The starting design is a nanobody, modelled against a helix and the tail end of its target, nucleoid-associated protein AMK73_02170 from Planctomycetota. Every structure and binding outcome here is a prediction, with no laboratory measurement behind it.

Target sequence: MRGFPGMEDLGGLLKTAQKQMKEMQRRMHEVEDELRERAVEGSAGGGMVKVVFNGLQEPLDVKIDPAVLQEEGPEFLQEMILAALRQGLKKSQELAEAERSKVTGKLGLPGLEGLF

Starting nanobody: QVQLVESGGGLVQTGDSLRLSCAASGRTSDIYKMGWFRQAPGKERELVAAIYVSTGISYYADFAKGRFTISRDNAKNMLYLRMSSLKPEDTAVYYCAARVEYREGGILISEIYWGQGTQVTVSS

This is the structural model for those sequences.
Amino acid sequence: MRGFPGMEDLGGLLKTAQKQMKEMQRRMHEVEDELRERAVEGSAGGGMVKVVFNGLQEPLDVKIDPAVLQEEGPEFLQEMILAALRQGLKKSQELAEAERSKVTGKLGLPGLEGLF
Amino acid sequence: QVQLVESGGGLVQTGDSLRLSCAASGRTSDIYKMGWFRQAPGKERELVAAIYVSTGISYYADFAKGRFTISRDNAKNMLYLRMSSLKPEDTAVYYCAARVEYREGGILISEIYWGQGTQVTVSS
Repeated sequence: MRGFPGMEDLGGLLKTAQKQMKEMQRRMHEVEDELRERAVEGSAGGGMVKVVFNGLQEPLDVKIDPAVLQEEGPEFLQEMILAALRQGLKKSQELAEAERSKVTGKLGLPGLEGLF
Repeated sequence: QVQLVESGGGLVQTGDSLRLSCAASGRTSDIYKMGWFRQAPGKERELVAAIYVSTGISYYADFAKGRFTISRDNAKNMLYLRMSSLKPEDTAVYYCAARVEYREGGILISEIYWGQGTQVTVSS
């Protein structure tokens, strides 16, 4: 590990690092734009309640089968809504993590297993 | 504790397909994500593919996209990697990994467990 790069070599390394950081930022913005346009669905009660999120954890839609309103009290519907929300949010969070991990995984950092 | 045991490696020819298996045992209920990594001689261990246990969402390294498929059998706690169109560059030891996450006292505990690895050798 002897020998240090010259001043020109050190400047080149810094320029390369800056370029990689800018490229990562650009790709991350692209991922976020794509995530906003992606949709995932949480559901409960065999599909009687469905909620839709995009990849940025923003709710987009809720659908409730009218049959659940006629035969069940409000507590049952509340439980199904909460379950559907939890499922949809988890899917959205994991989708976002997966897509962002593709970008951060290209950084070449030693020991990337710890980011798994 | 989680134990991971890989199998299915071996010597194959360029263009062949191979399926790796990983059996998970122990405290498997807290497994959040599973994945395959590989390490070629003289290189750092790198991600191949990963899959989330609850949702089945998966993602792949660029070199694996279109050629490899990760999947999981939840009932059997088995993780698979189907590799097709194998190339000599795919020669490596393949490791199964599991990330376990749970909360204790409101604090997220996250740990990663590794298998012993299975050798895949692709000849020209």

Residues are numbered sequentially along each chain, not by an antibody scheme. The binder's CDR2 lies along the target helix from Lys91 to Lys102. The target's last residue, Phe116, rests among binder Lys33, Phe37, Leu47, Ala50, Arg99 and Ile112. Each mutant is made from the parent, the best design so far, which at first is this one.

Q: In CDR3, binder Ala97 grazes target Phe116, while Arg99 packs against it and hydrogen-bonds to the backbone of target Gly114 and Phe116. Do A97N and R99K together impair binding?

A: Yes, predicted binding is severely impaired, and the mutant has no reliable pose. Asparagine may crowd Phe116, or lysine may fail to replace arginine's several hydrogen-bond donors; the pair cannot tell us which.

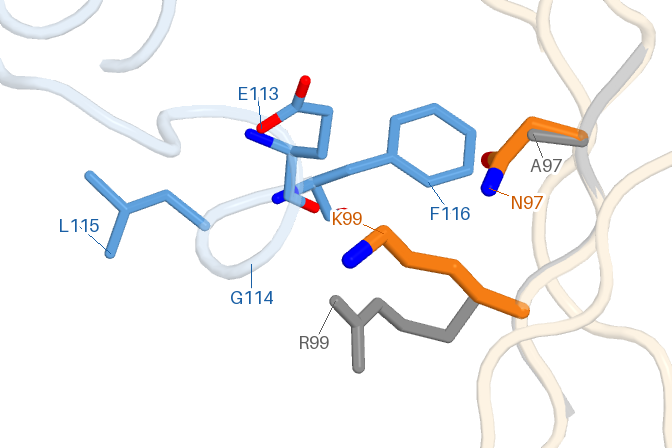
A97N and R99K overlaid on the parent's pose near target Glu113 to Phe116, with old side chains gray, new ones orange and target residues blue. Throughout, dashed lines are the polar contacts of just the one model drawn; the text goes by what most predictions agree on, which may be fewer bonds.

Q: Binder Ser110, also in CDR3, makes no lasting contact with the target. Could S110N give a tighter hold?

A: No, the predicted hold is looser, and the placement becomes uncertain. The contacts do not explain this.

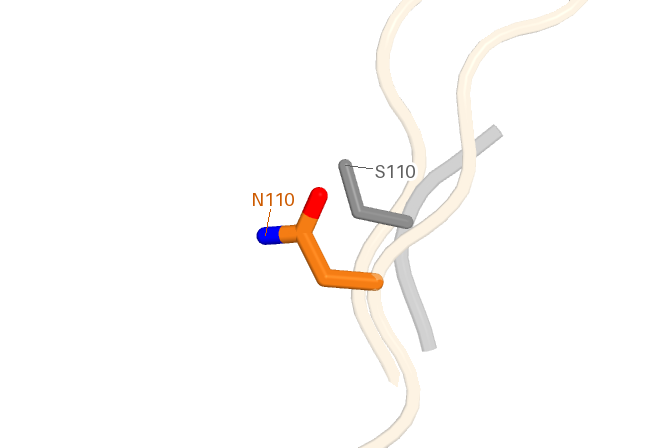
S110N, with no target residue near enough to draw.

Q: In CDR2, binder Tyr52 lies against target Glu94, Glu97 and Ala98 and hydrogen-bonds to Glu97. Its neighbour Ile57 touches target Lys91, Glu94 and Leu95. Do Y52Q and I57T reduce the hold?

A: Yes, the modelled hold is greatly reduced, with no settled pose. Both edits put smaller, polar side chains against the helix, probably sacrificing nonpolar packing.

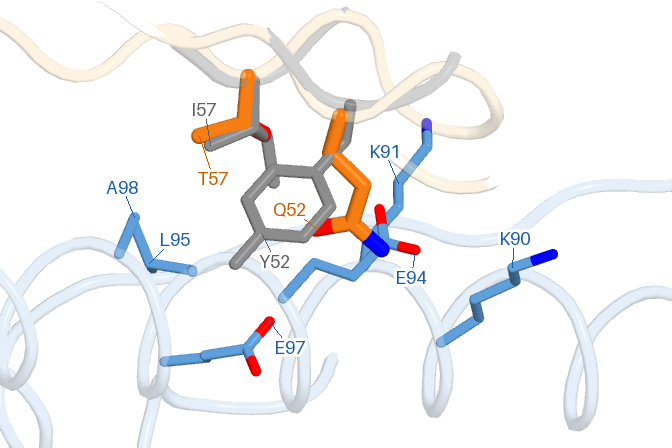
Y52Q and I57T overlaid on the parent's pose beside target Lys91, Glu94, Leu95, Glu97 and Ala98.

Q: Does Y52N alone, removing that ring from target Glu94, Glu97 and Ala98, impair binding?

A: Yes, predicted binding is badly impaired, and no dependable pose emerges. Asparagine can form hydrogen bonds, but it likely lacks the reach and flat surface to cover this patch.

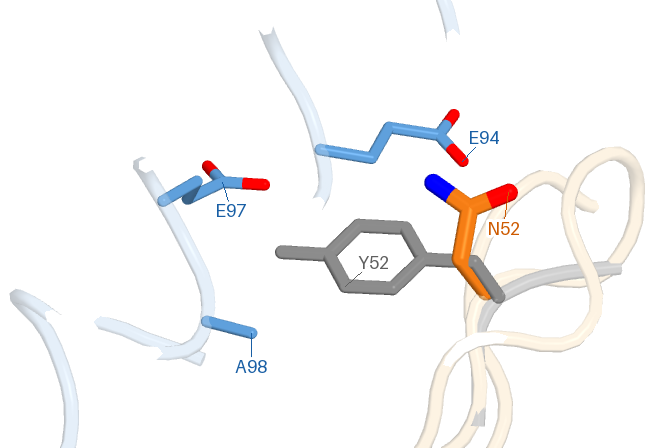
Y52N overlaid on the parent's pose beside target Glu94, Glu97 and Ala98.

Q: Binder Arg99 both packs on target Phe116 and bonds to the tail's backbone. Could R99L tighten the hold?

A: No, a looser hold is expected, without a clear pose. Leucine could suit a phenyl ring, but its side chain offers no hydrogen bonds, which suggests that nonpolar contact alone is insufficient here.

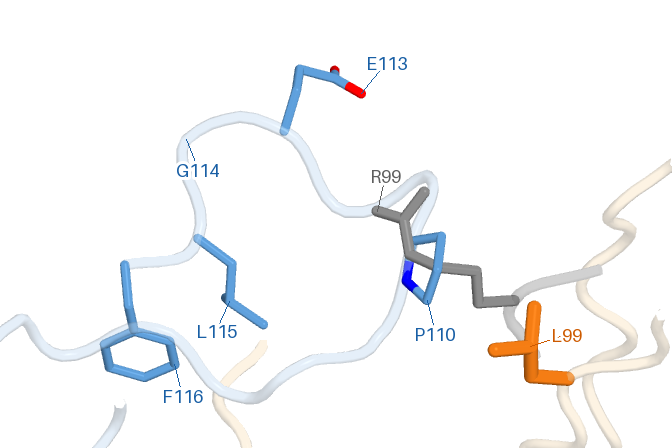
R99L near target Pro110 and Glu113 to Phe116.

Q: Binder Tyr52 sits between two target glutamates, Glu94 and Glu97. Does Y52D reduce the hold?

A: Yes, the computed hold is reduced and the pose is unresolved. Aspartate adds negative charge to an acidic patch. Since neutral asparagine also fares poorly, though, losing the ring may be reason enough.

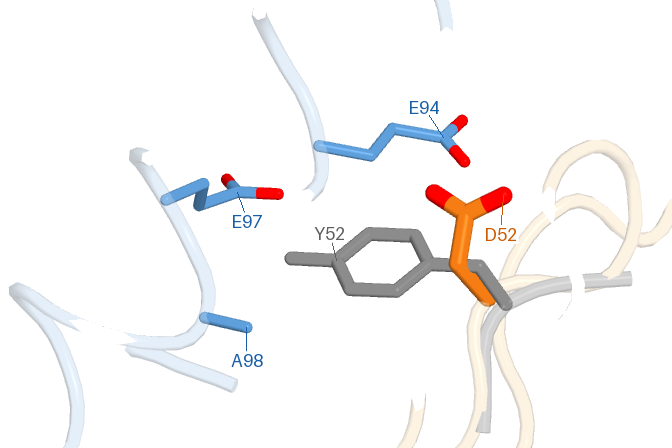
Y52D overlaid on the parent's pose beside target Glu94, Glu97 and Ala98.

Q: Binder Gly35, in CDR1, only brushes target Phe116. Does G35L impair binding?

A: Yes, predicted binding is impaired, and the model cannot place the mutant with confidence. Glycine's lack of a side chain may leave room that Phe116 needs.

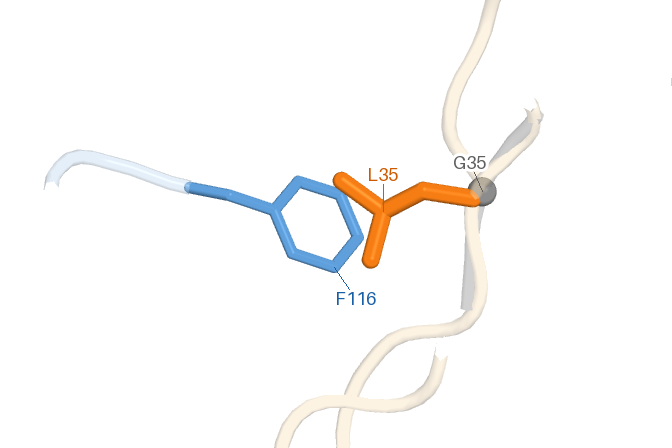
G35L overlaid on the parent's pose next to target Phe116.

Q: Binder Lys33, in CDR1, lies against target Phe116 and hydrogen-bonds to its backbone. Could K33F give a tighter hold?

A: No, the predicted hold is far looser, with no trustworthy pose. Phenylalanine cannot donate that hydrogen bond, and it removes a positive charge that probably suits the chain end and nearby target Glu97.

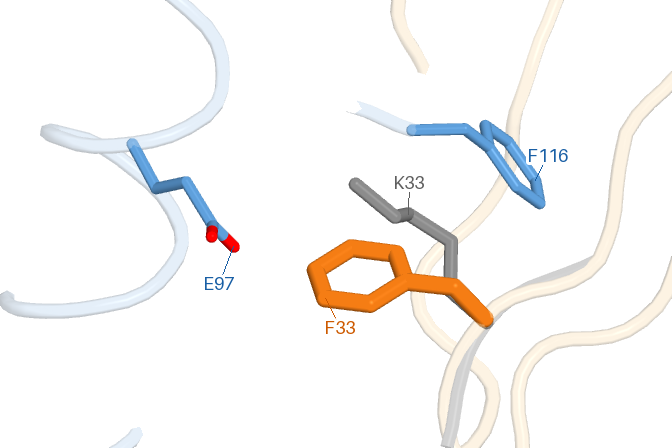
K33F overlaid on the parent's pose near target Glu97 and Phe116.

Q: Binder Val53, in CDR2, has no steady contact with the target. Does V53P reduce the hold?

A: No, the modelled hold becomes firmer, and this mutant becomes the parent. Pro53 makes no steady contact either, but binder Lys33 gains a salt bridge to target Glu97. Proline restricts the backbone and may steady the loop in a favorable shape.

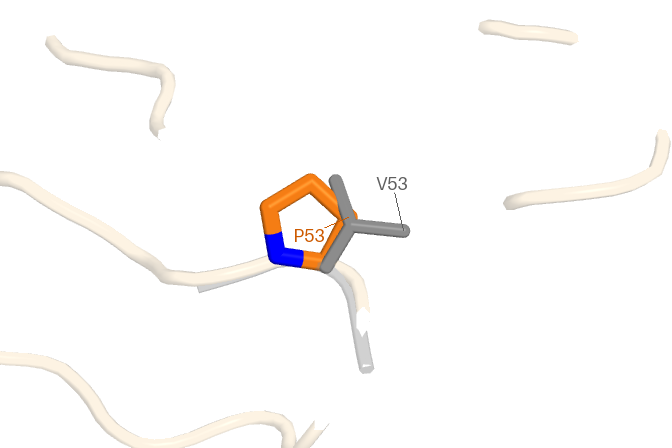
V53P, with no target residue close enough to appear.

Q: In this parent, binder Tyr52 keeps its contacts and also hydrogen-bonds to the backbone of target Ala98. Tyr59, further along CDR2, covers target Ala98, Ser101 and Lys102. Do Y52A and Y59Q impair binding?

A: Yes, predicted binding is heavily impaired, and no firm pose remains. Two rings leave the helix at once. Given the earlier results at position 52, this says little about Tyr59 itself.

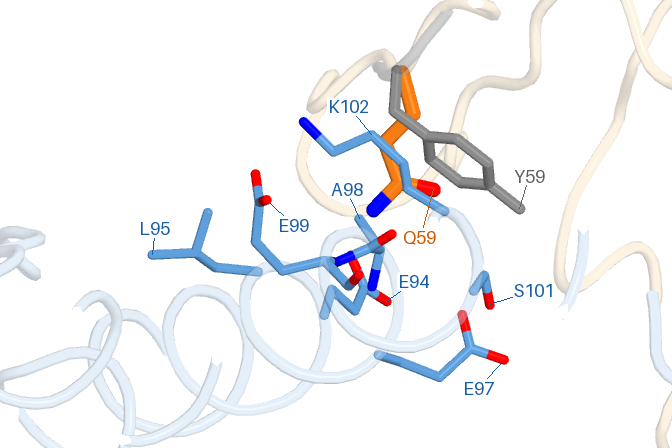
Y59Q overlaid on the parent's pose along target Glu94 to Lys102.

Q: Binder Tyr52 packs on the helix and bonds to target Glu97 and Ala98, while Thr55 in CDR2 touches target Lys90 and Lys91 and hydrogen-bonds to Glu94. Could Y52F with T55S tighten the hold?

A: Yes, a tighter hold is predicted, and both edits carry forward. Phe52 keeps the packing on target Glu94, Glu97 and Ala98 without the hydrogen bonds. Ser55 keeps the bond to Glu94 but leaves the lysines.

Elsewhere, binder Arg45 now touches target Glu113, binder Ser54 loses a bond to Glu94, and Ile57 loses contact with Lys91. The ring at 52 seems to matter more than its hydroxyl, although neither edit can claim the gain alone.

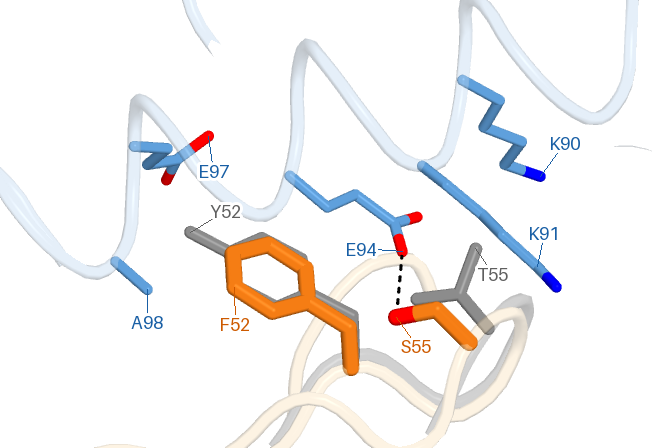
Y52F and T55S beside target Lys90, Lys91, Glu94, Glu97 and Ala98.

Q: Binder Tyr32, in CDR1, packs on and hydrogen-bonds to target Glu97. The binder's own Ala98, in CDR3, skims target Phe116. Do Y32N and A98F reduce the hold?

A: No, the computed hold is firmer, making this the new parent. Neither new residue contacts the target steadily. Binder Lys33 now packs on Glu97, while Arg45 leaves Glu113. Removing the tyrosine might give Lys33 room, or Phe98 might support the binder's loops; the contacts do not settle it.

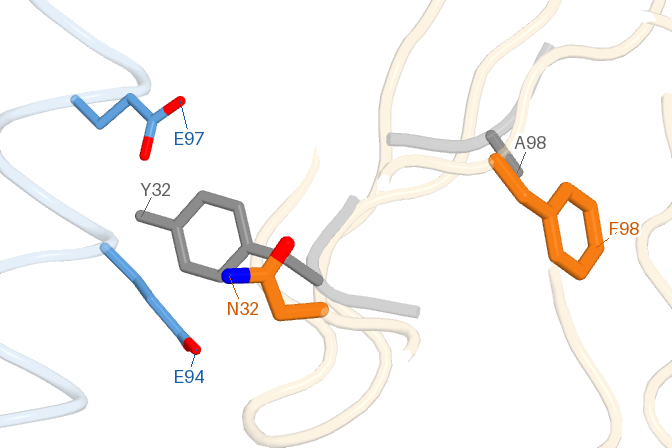
Y32N and A98F, shown with target Glu94 and Glu97.

Q: Binder Phe52 rests on target Glu94, Glu97 and Ala98, and Ser54 in CDR2 touches target Lys90. Do F52Y and S54D impair binding?

A: Yes, predicted binding is impaired. Tyr52 regains its hydrogen bond to Glu97 and Asp54 forms a salt bridge with Lys90, but binder Lys33 stops packing on Glu97. Added polar bonds may not repay the cost of shedding water, and Asp54 also brings negative charge near target Glu94.

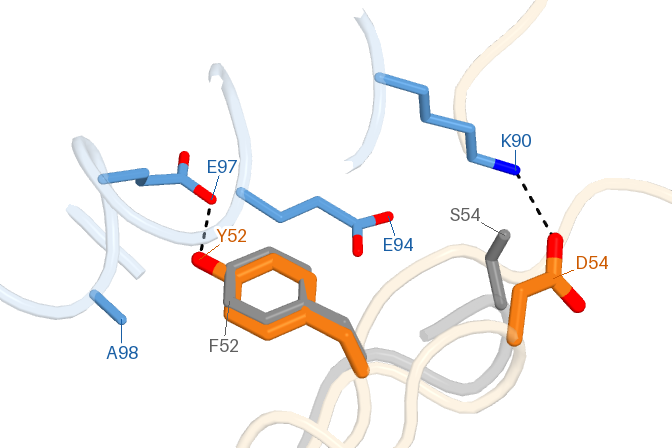
F52Y and S54D near target Lys90, Glu94, Glu97 and Ala98.

Q: In the current parent, binder Arg99 forms a salt bridge with target Glu97 while packing on Phe116 and bonding to its backbone. Could R99K alone give a tighter hold?

A: No, the predicted hold is looser. Lys99 keeps both Phe116 contacts but loses the salt bridge. Binder Ser54 gains a bond to target Glu94, while Lys33 stops packing on Glu97 and Phe52 on Ala98. Arginine's broad guanidinium group probably links helix and tail in a way lysine cannot.

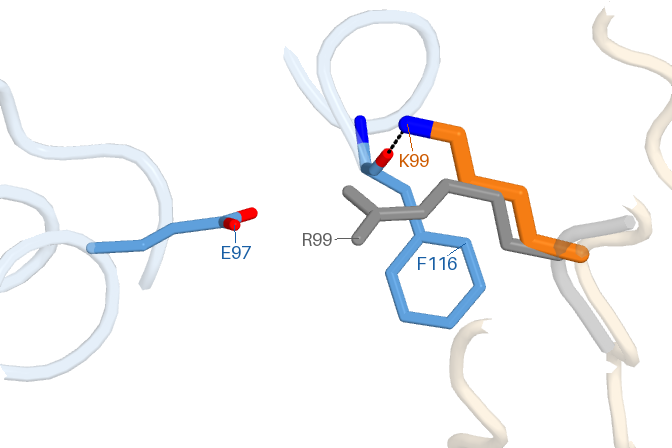
R99K with target Glu97 and Phe116.

Q: Binder Gly35 and Ala97 each make only glancing contact with target Phe116. Do G35A and A97Q reduce the hold?

A: Yes, the expected hold drops sharply, and the pose is uncertain. As with the earlier enlargements at these positions, crowding of the Phe116 pocket is a plausible cause.

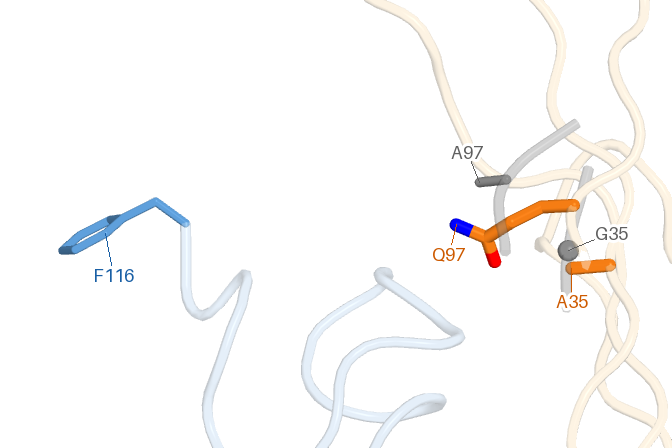
G35A and A97Q near target Phe116.

Q: Binder Ser55 hydrogen-bonds to target Glu94, and Ile57 packs on Glu94 and Leu95. Do S55A and I57V impair binding?

A: Yes, predicted binding is greatly impaired, with no convincing pose. One edit removes a hydroxyl and the other a single carbon, so together they probably loosen the grip around Glu94.

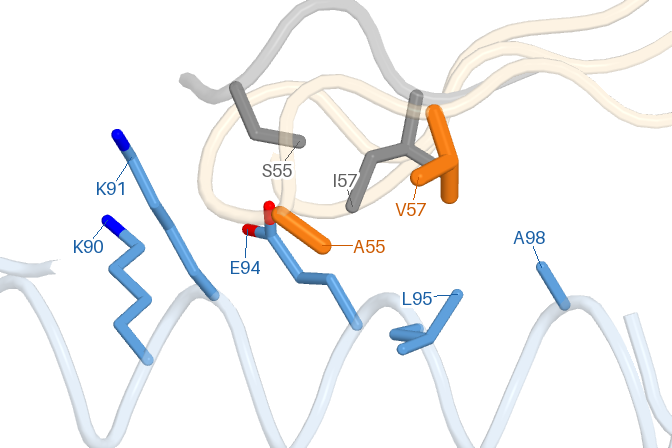
S55A and I57V overlaid on the parent's pose beside target Lys90, Lys91, Glu94, Leu95 and Ala98.

The best design overall carries Y32N, Y52F, V53P, T55S and A98F. It is predicted to bind far better than the start, with a confidently modelled interface.

Final nanobody: QVQLVESGGGLVQTGDSLRLSCAASGRTSDINKMGWFRQAPGKERELVAAIFPSSGISYYADFAKGRFTISRDNAKNMLYLRMSSLKPEDTAVYYCAFRVEYREGGILISEIYWGQGTQVTVSS

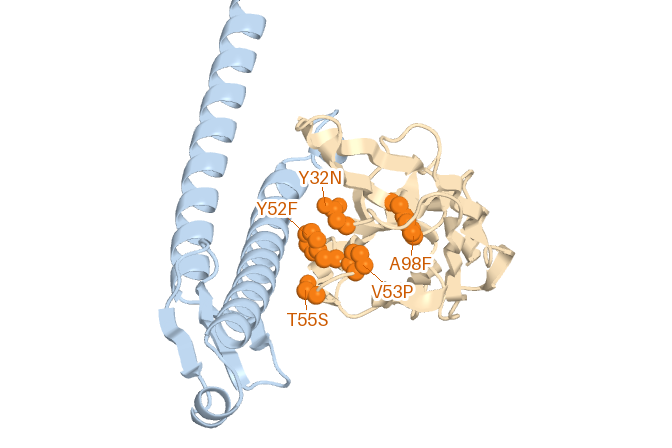
The final complex, with the target pale blue, the binder pale orange and the changed side chains as orange spheres.

The predictions favor a binder that holds both the helix and the tail. On the helix, they favor an aromatic ring at binder position 52, phenylalanine in the best design, over target Glu94, Glu97 and Ala98. Alongside it, a small hydroxyl at 55 bonds to Glu94, Ile57 covers Leu95, and Tyr59 reaches Ser101 and Lys102, though those three are changed only in pairs of edits. Proline at 53 helps without steady contact.

At the tail, target Phe116 sits against binder Phe37, Leu47 and Ile112, with Lys33 and Arg99 linking it to target Glu97. The predictions favor keeping that lysine and arginine, along with small residues at binder positions 35 and 97. They disfavor small or acidic replacements for the ring at 52, nonpolar ones at 33 or 99, and added bulk around Phe116. An extra hydrogen bond or salt bridge does not guarantee better predicted binding.